# Swapping Side Chains on an Antibody Against GTP Cyclohydrolase 1

The starting design is an antibody Fv that sits across helices and loops of GTP cyclohydrolase 1. Its heavy chain faces a largely acidic patch, and its light chain faces a largely basic one.

Target: MVVIRDIETYSLCEHHLLPVIGKCHVAYIPNGKVVGLSKIPRLVDVYARRLQIQEELTEQIAQAIVETIQPEGVGVVIEARHLCMEMRGVKTTQSTTITSSLKGQFLKKETRKEFFDIINRNASNRL

Starting design: VH: QVQLVQSGAEVKKPGASVKVSCKASGYRYNPKAIHWVRQAPGQGLEWMGYIYIRSGYTKYNEKFRGKATMTSDTSASTAYMELSSLRSDDTAVYYCARDSPGGYGFAYWGQGTTVTVSS VL: DIVMTQSPSTLSASVGDRVTITCKASQDIGDVLAWYQQKPGKAPKLLISDADTLESGVPSRFSGSGSGTEFTLTISSLQPDDFATYFCQQVLLLTRTFGQGTKLEIK

The predicted pose of the binder on its target:
């Protein structure tokens, strides 16, 4: 699998127009077609810069990868902090919201686990 | 809770067309695809394709290309499937369905729309 | 496309019996398989995903197993409510396919 992790995302919550700050992790299994290293982060940024719901953003990125390169599988994970919750007095300033979208080969338990192991490698050192 | 509510039964003559609707409720946005599944009388289930309501992106089972056209209305949170040039072998129950949250497998189904094509 | 073949096409059994339905894929699908129950005039009901994971609210007498190309659905002690048609479905490809169904009849 090809894994591009820790893609920074900056978007606006559709409901409150306040920042959503996060990281996007993308993986795919090629089916004869591999894209340039910058194409995946660019694709993520295009979708993230809109007014967004995190679950929808996650699904849109996965769908766009399927359409663009027709891979054997794709995995997308977004981990984000919603500043609208922090600014409205919610006591969750250190919590994050995690959403995922898995397609094709990534629906297999073994492939899913491999992907999550890769993106969580050194997670304690990042936080 | 996601709920899928379909339009009512239809009786059509050969050569006509029919448009079946599937309204998704329970969330403001439906990020998952709406799938269409056919079941002819006394037969099994056949997957026809899917549509994402907001983007309008579709994938068709090749068996149904040219027969089925899937569209959507984002503001109504509704998926549509139009069957053209109806034949008697298009008589079936047509379901819409959606995967479970965070996984796969059709956890949510519409009640089904019976389309009967007879002369 | 991946062809899914169920056996038997019809199964007769009594309440209390242990029954097994088999589903075979034309190519390796790993564990990416779902099972459904359908009663006459009703939409299918999801029973199992990931070949062996019960959906919430499904009785524990149902179990699934298998990976690769061969899968089984087992009902450990058949109840009157279990007489229905059962379908497997591969989900690995974007073009999903159902098995032809297995009708489970009383007696």
């Amino acid at each position: 699998m090809v894994v591009i992790r820790d893609i920074e995302t900056y978007s606006l919550c559709e409901h409150h127009l306040l920042p959503v700050i996060g990281k996007c992790h993308v993986a795919y299994i090629p089916n004869g077609k591999v894209v340039g290293l910058s194409k995946i982060p660019r694709l993520v940024d295009v979708y993230a810069r809109r007014l967004q719901i995190q679950e929808e953003l996650t699904e849109q990125i996965a769908q766009a990868i399927v359409e663009t390169i027709q891979p054997e599988g794709v995995g997308v994970v977004i981990e984000a902090r919603h500043l609208c919750m922090e600014m409205r007095g919610v006591k969750t300033t250190q919590s994050t919201t995690i959403t995922s979208s898995l397609k094709g080969q990534f629906l297999k338990k073994e492939t899913r686990k491999e992907f999550f192991d890769i993106i969580n490698r050194n997670a304690s050192n990042r936080l | 809770q996601v709920q899928l509510v379909q339009s009512g039964a239809e009786v059509k003559k050969p050569g006509a067309s029919v448009k079946v609707s599937c309204k998704a409720s329970g969330y403001r946005y439906n990020p998952k695809a709406i799938h269409w599944v056919r079941q002819a009388p006394g037969q099994g289930l056949e997957w026809m394709g899917y549509i994402y309501i907001r983007s309008g992106y579709t994938k068709y089972n090749e068996k149904f290309r040219g027969k089925a056209t899937m569209t959507s209305d984002t503001s109504a949170s509704t998926a549509y499937m139009e069957l053209s040039s109806l034949r008697s072998d298009d008589t079936a129950v047509y379901y819409c369905a959606r995967d479970s949250p965070g996984g796969y497998g059709f956890a949510y189904w519409g009640q089904g729309t019976t389309v009967t094509v007879s002369s | 496309d991946i062809v899914m073949t169920q056996s038997p096409s019809t199964l007769s059994a009594s309440v209390g019996d242990r029954v097994t339905i088999t589903c075979k894929a034309s190519q390796d699908i790993g564990d990416v398989l779902a099972w459904y129950q359908q009663k006459p005039g009703k939409a299918p009901k999801l029973l199992i995903s990931d070949a062996d994971t019960l959906e919430s609210g499904v009785p524990s007498r149902f179990s699934g197993s298998g990976s690769g190309t061969e899968f089984t659905l087992t009902i450990s002690s058949l109840q009157p409510d279990d007489f229905a048609t059962y379908f497997c479905q591969q989900v690995l490809l974007l073009t999903r396919t159902f098995g032809q169904g297995t009708k489970l009849e009383i007696k």

Residues are numbered sequentially along each chain, not by an antibody scheme. Nothing here is measured: all structures and outcomes are predicted.

Heavy-chain Tyr29, Pro31, Tyr52, Arg54 and Tyr57 cover a surface that includes target Glu56, Glu59, Gln63 and Glu67. Light-chain Asp31, Asp50 and Asp52 gather around target Lys109, while light-chain Val32 and Leu92 and heavy-chain Tyr104 rest against the stretch from target Gln105 to Lys108. Each design is compared with its parent, the best design so far.

## 1. Heavy-chain Arg54Lys + light-chain Gly30Val

Q: What is the impact of these swaps on binding strength?

A: Predicted binding strength decreases. In CDR-H2, Arg54 lies against target Glu56 and forms a salt bridge with it, while Gly30 in CDR-L1 grazes target Lys108. Lysine keeps the charge but offers fewer hydrogen bonds, and valine adds bulk. The variant cannot be placed reliably, so the cause stays open.

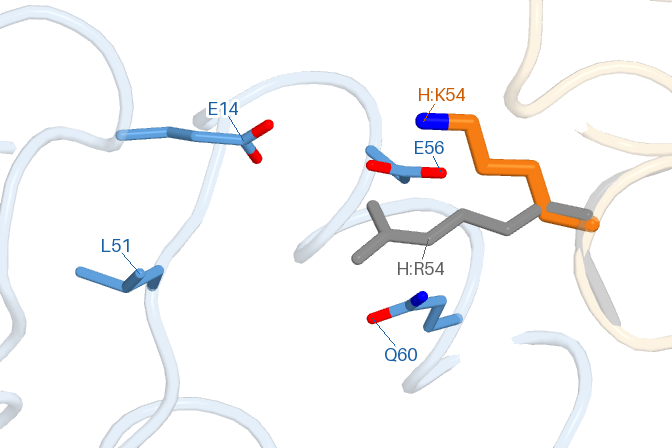
Heavy-chain Arg54Lys laid onto the parent's pose, with the old side chain gray, the new one orange, and target Glu14, Leu51, Glu56 and Gln60 blue. Here and below, any dashes link polar atoms that lie close in one sampled model; a bond that most other predictions lack is treated as absent in the text.

## 2. Heavy-chain Tyr57Ser

Q: Does Tyr57Ser make the antibody a weaker binder?

A: No, it is predicted to be a stronger one. This CDR-H2 tyrosine leans on target Gln63 and Glu67, whereas serine hydrogen-bonds to Glu67. Heavy-chain Tyr50 also gains a hydrogen bond to Gln63, so a small hydroxyl side chain may suit this polar helix better than a ring. This design becomes the parent.

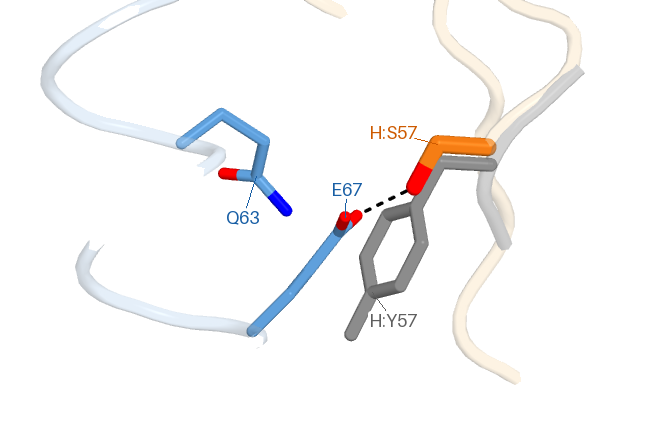
Heavy-chain Tyr57Ser with target Gln63 and Glu67.

## 3. Light-chain Asp31Pro + Asp50Tyr

Q: Is binding preserved in this variant?

A: No, predicted binding is greatly reduced. Asp31 in CDR-L1 hydrogen-bonds to the backbone of target Lys109, and Asp50 in CDR-L2 forms a salt bridge with target Arg112. Removing two acids from beside a basic patch is plausibly costly, though there is no trustworthy model of the new contacts.

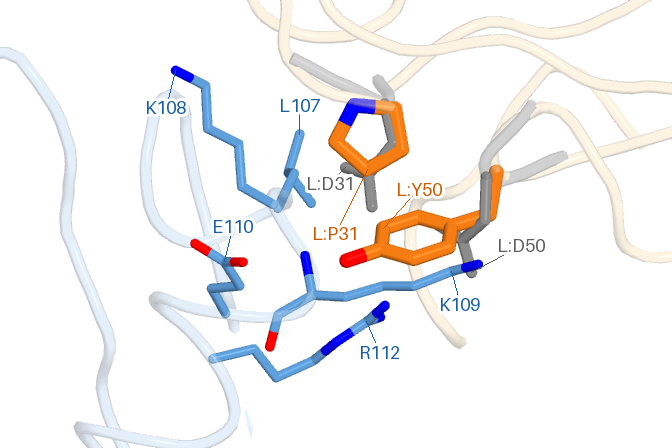
Light-chain Asp31Pro + Asp50Tyr laid onto the parent's pose, near target Lys108, Lys109 and Arg112.

## 4. Light-chain Asp50Gln

Q: Might Asp50Gln make this a weaker binder?

A: Not weaker, just about equivalent in the prediction. A hydrogen bond replaces the salt bridge to target Arg112. Light-chain Asp31 loses its bond to the target backbone, but heavy-chain Lys32 pairs with target Glu59 and heavy-chain Tyr104 bonds to Arg112, perhaps compensating. The swap is not kept.

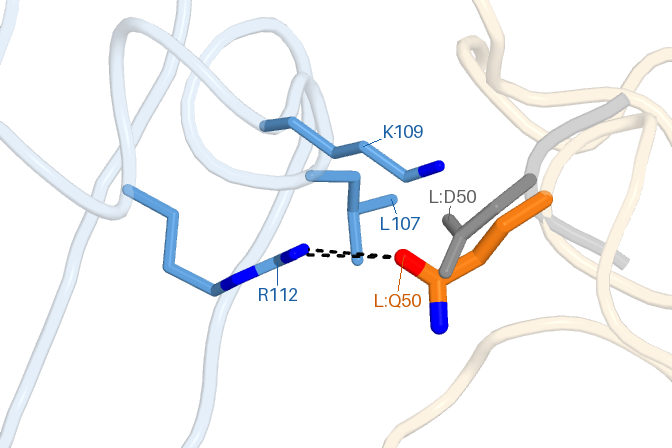
Light-chain Asp50Gln with target Leu107, Lys109 and Arg112.

## 5. Heavy-chain Ala33Pro + light-chain Thr95Pro

Q: How do these prolines affect binding strength?

A: Computed binding strength increases. Neither original residue has a steady target contact. Pro33 in CDR-H1 only brushes target Glu59, and Pro95 in CDR-L3 still makes no lasting contact, but heavy-chain Tyr29 gains packing and a hydrogen bond with target Glu56. Proline restricts the backbone, so either swap may help by shaping a loop. Both are carried forward.

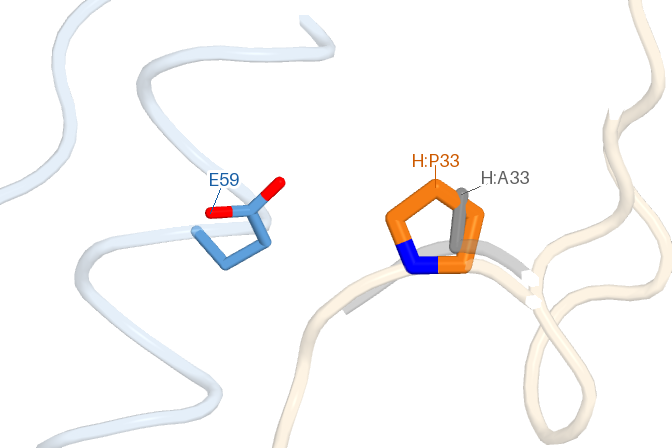
Heavy-chain Ala33Pro with target Glu59.

## 6. Heavy-chain Ser55Met + light-chain Leu93Lys

Q: Does this pair weaken the binder?

A: No, it strengthens predicted binding. Neither old side chain engages the target consistently. Met55 in CDR-H2 now lies against target Glu59 and Gln60, and Lys93 in CDR-L3 just reaches target Glu72 and Gln105. Added packing, favorable charge or both could be responsible. This design becomes the parent.

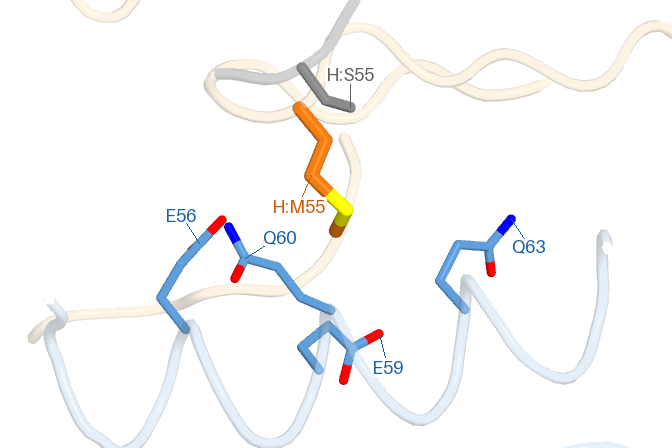
Heavy-chain Ser55Met with target Glu56, Glu59, Gln60 and Gln63.

## 7. Heavy-chain Tyr29Ala + Tyr104Lys

Q: Is binding preserved with these two swaps?

A: Yes, it is predicted to be essentially preserved. Ala29 only skims target Ile53, Glu55 and Glu56, which the tyrosine covers. In CDR-H3, Lys104 gives up packing against target Leu107 and sits near the like charge of target Arg112. A new salt bridge from heavy-chain Lys32 to target Glu59 may offset this. The parent stays.

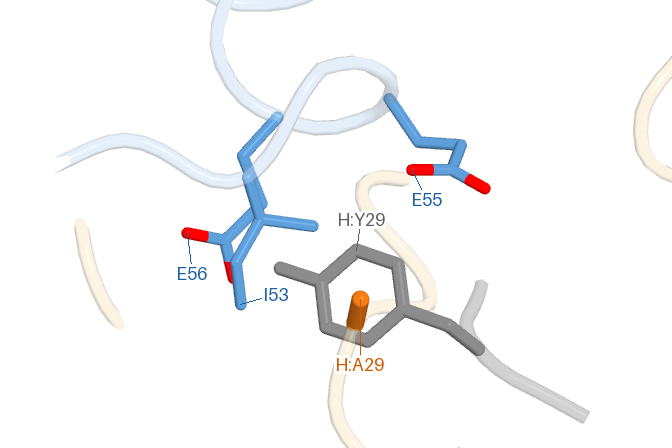
Heavy-chain Tyr29Ala with target Ile53, Glu55 and Glu56.

## 8. Heavy-chain Pro31Gln

Q: Could you say whether Pro31Gln makes this a weaker binder?

A: Yes, a weaker binder is predicted. Pro31 in CDR-H1 rests on target Glu55 and Glu59, while glutamine contacts Glu55 and Glu56. Heavy-chain Tyr29 loses its hold on Glu56, and heavy-chain Met55 leaves Glu59. A longer, polar side chain may fit this spot less well than a compact one.

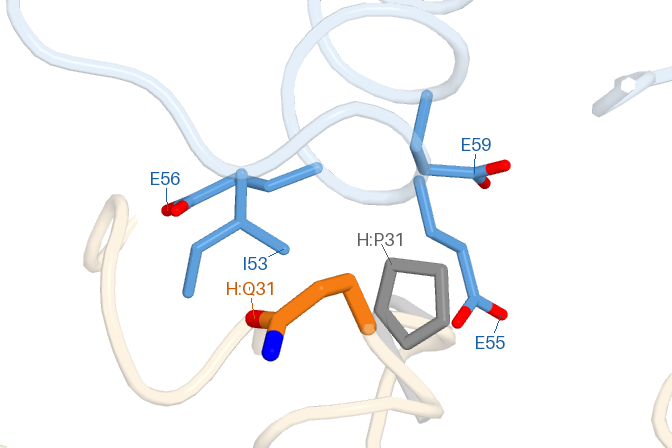
Heavy-chain Pro31Gln with target Ile53, Glu55, Glu56 and Glu59.

## 9. Heavy-chain Pro31Val

Q: What does Pro31Val do to binding strength?

A: Modelled binding strength is about the same, and the parent stays. Valine keeps proline's contacts with target Glu55 and Glu59 and adds Glu56. Heavy-chain Tyr29 and Met55 lose the same contacts as with glutamine, so those losses alone cannot explain design 8. Compact, nonpolar packing that reaches Glu59 seems the better explanation.

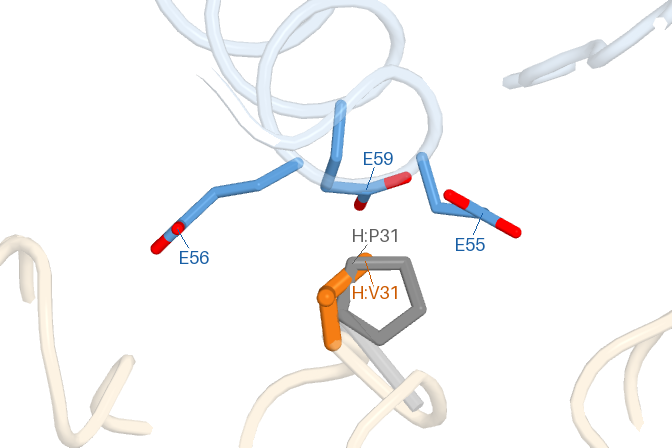
Heavy-chain Pro31Val with target Glu55, Glu56 and Glu59.

## 10. Heavy-chain Tyr29Phe + light-chain Leu92Ile

Q: Do these swaps make a weaker binder?

A: No, predicted binding is essentially unchanged. Phenylalanine still covers target Ile53, Glu55 and Glu56, but the hydrogen bond to Glu56 is gone. In CDR-L3, isoleucine meets target Gln105 and Lys108 as leucine does. Similar shapes appear to suffice, and neither swap is kept.

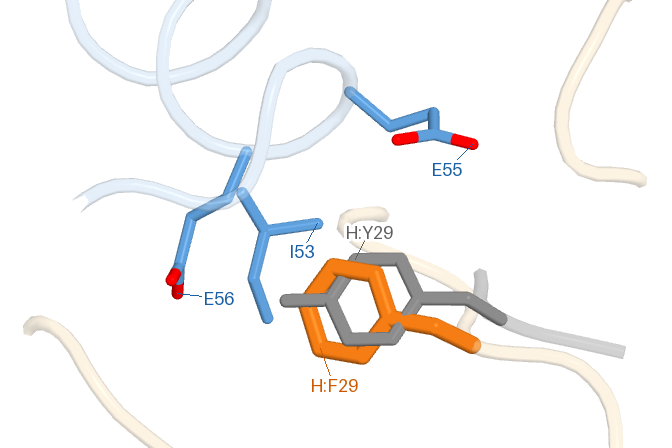
Heavy-chain Tyr29Phe with target Ile53, Glu55 and Glu56.

## 11. Heavy-chain Tyr52Gln

Q: Is binding preserved in the Tyr52Gln variant?

A: No, computed binding falls sharply. Tyr52 in CDR-H2 hydrogen-bonds to target Glu59, Gln63 and Lys103 and packs against the first two. Glutamine retains only the Gln63 contacts, probably because it lacks the reach and broad face of tyrosine.

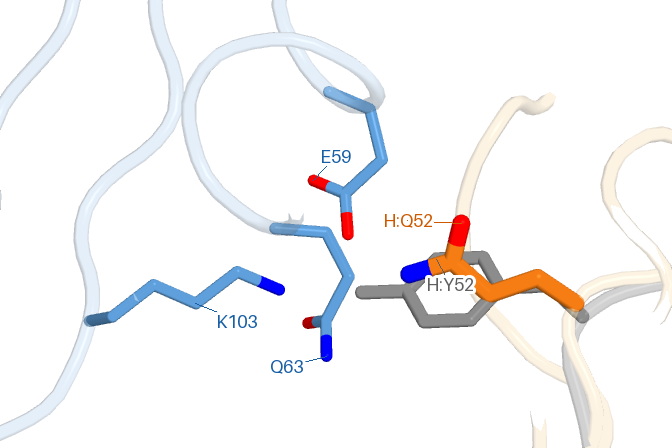
Heavy-chain Tyr52Gln with target Glu59, Gln63 and Lys103.

## 12. Light-chain Gly30Glu + Asp31Tyr

Q: Might this CDR-L1 pair make the antibody a weaker binder?

A: Yes, a far weaker one in the prediction. Tyr31 still touches target Lys109 but loses the hydrogen bond to its backbone. Glu30 makes such a bond instead and lies against target Lys108, yet comes close to target Glu110. Repulsion between these acids, the loss of Asp31 or both may be the cause.

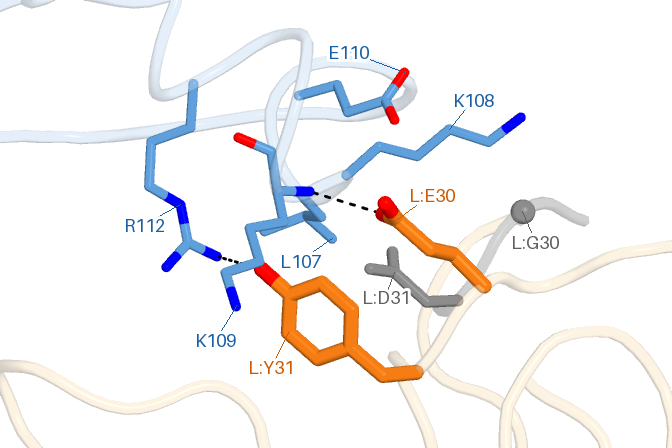
Light-chain Gly30Glu + Asp31Tyr with target Lys108, Lys109 and Glu110.

## 13. Light-chain Gly30Glu + Leu92Ile

Q: What is the impact of this combination on binding strength?

A: Predicted binding strength drops steeply. Ile92 keeps leucine's contacts and adds target Gly104, while Glu30 again puts a negative charge near target Glu110, where glycine has none. Since Leu92Ile is tolerated in design 10, suspicion falls on Glu30, although that swap is not tested alone.

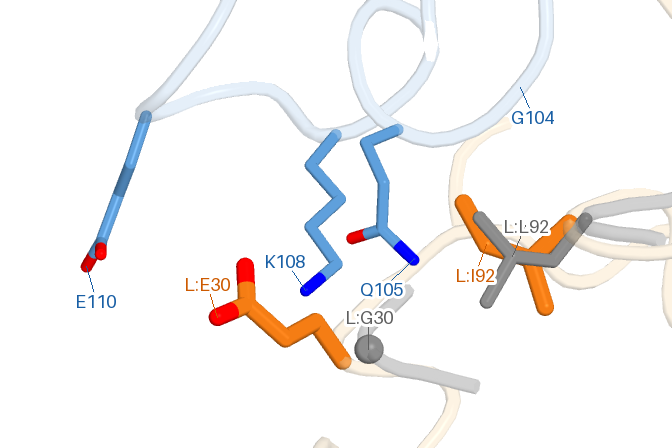
Light-chain Gly30Glu + Leu92Ile with target Gly104, Gln105, Lys108 and Glu110.

## 14. Light-chain Asp52Trp + Leu92Gln

Q: Does this pair make a weaker binder?

A: Yes, it is predicted to be much weaker. Tryptophan cannot form the salt bridge that Asp52 in CDR-L2 makes with target Lys109, and glutamine is polar where leucine packs against target Gln105 and Lys108. No dependable pose emerges, and the two effects cannot be separated.

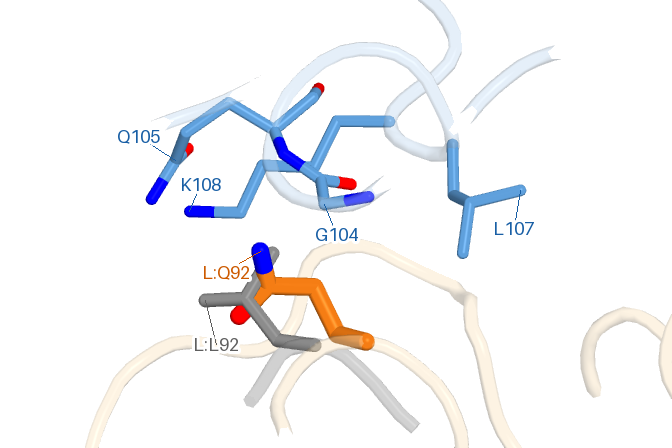
Light-chain Leu92Gln with target Gly104, Gln105, Leu107 and Lys108.

## 15. Heavy-chain Tyr104Thr

Q: Is binding preserved with Tyr104Thr?

A: Yes, modelled binding is essentially preserved. Threonine contacts target Leu107 as tyrosine does, so the ring appears dispensable. Heavy-chain Lys32 gains a salt bridge with target Glu59 but also approaches the like charge of target Lys103. The parent stays.

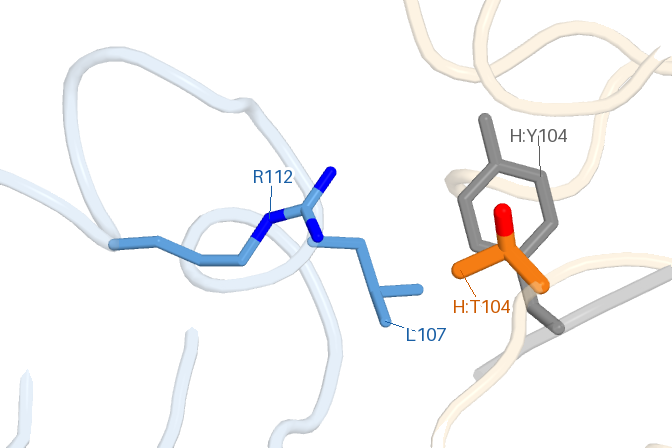
Heavy-chain Tyr104Thr with target Leu107 and Arg112.

## 16. Heavy-chain Tyr29Ala

Q: Can you tell whether Tyr29Ala alone makes a weaker binder?

A: Not weaker, just about equivalent by prediction. Alanine gives up the packing against target Ile53, Glu55 and Glu56 and the hydrogen bond to Glu56, while heavy-chain Pro31 picks up contact with Glu56. Tyr29 seems to contribute less than its contacts suggest. The swap is not kept.

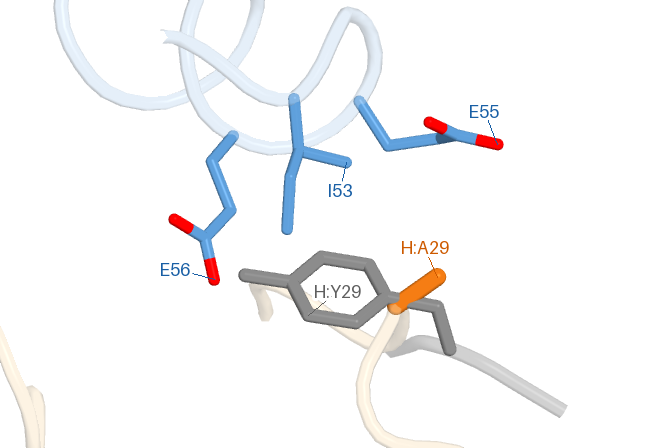
Heavy-chain Tyr29Ala with target Ile53, Glu55 and Glu56.

## 17. Light-chain Leu92Tyr

Q: How does Leu92Tyr affect binding strength?

A: Predicted binding strength decreases greatly. Tyrosine keeps leucine's contacts with target Gln105 and Lys108 and adds Gly104, so local contacts do not explain the drop. The larger ring may shift the antibody, since light-chain Asp50 loses its backbone hydrogen bond to target Lys109 and heavy-chain Tyr29 leaves target Glu55.

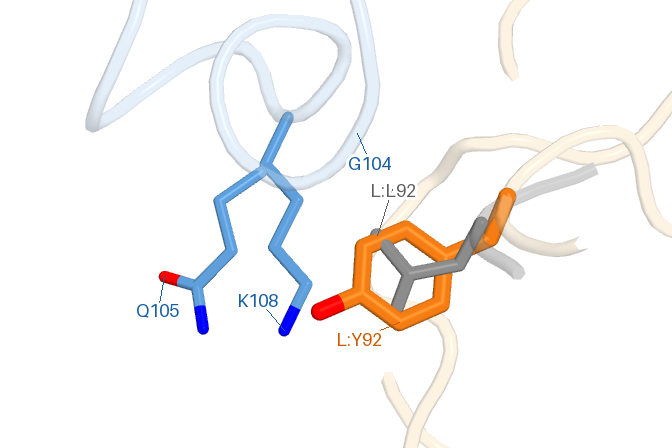
Light-chain Leu92Tyr with target Gly104, Gln105 and Lys108.

## What this target wants

The best overall is design 6, carrying heavy-chain Ala33Pro + Ser55Met + Tyr57Ser and light-chain Leu93Lys + Thr95Pro. It is predicted to bind far better than the start, with moderate confidence in the modelled interface.

Final design: VH: QVQLVQSGAEVKKPGASVKVSCKASGYRYNPKPIHWVRQAPGQGLEWMGYIYIRMGSTKYNEKFRGKATMTSDTSASTAYMELSSLRSDDTAVYYCARDSPGGYGFAYWGQGTTVTVSS VL: DIVMTQSPSTLSASVGDRVTITCKASQDIGDVLAWYQQKPGKAPKLLISDADTLESGVPSRFSGSGSGTEFTLTISSLQPDDFATYFCQQVLKLPRTFGQGTKLEIK

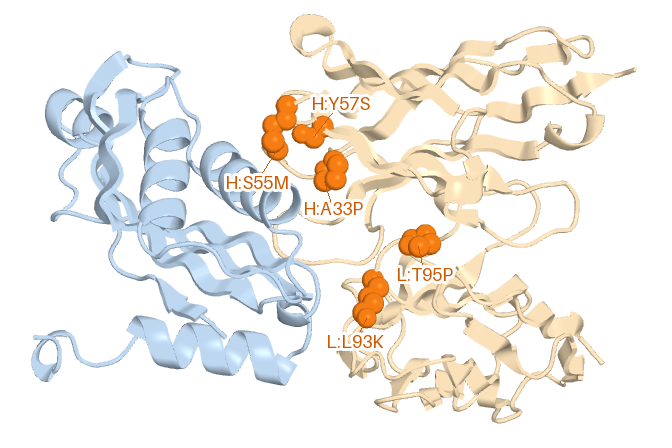
The final complex, with the target pale blue, the binder pale orange and side chains that differ from the start as orange spheres.

On the heavy chain, the predictions favor Tyr52 as the clearest anchor, linking target Glu59, Gln63 and Lys103. They also favor a small hydrogen-bonding residue at heavy-chain position 57 and a compact nonpolar one, rather than glutamine, at 31. Keeping heavy-chain Arg54, and adding heavy-chain Pro33 and Met55 and light-chain Lys93 and Pro95, is supported only by paired swaps. Heavy-chain positions 29 and 104 tolerate change.

On the light chain, they favor keeping Asp31 and Asp52 beside target Lys109 and glycine at position 30, again on paired evidence. Position 50 accepts aspartate or glutamine facing target Arg112, and position 92 suits leucine or isoleucine. The predictions argue against tyrosine at light-chain 92, against replacing the acids around target Lys109 with aromatic residues or proline, and probably against a negative charge near target Glu110.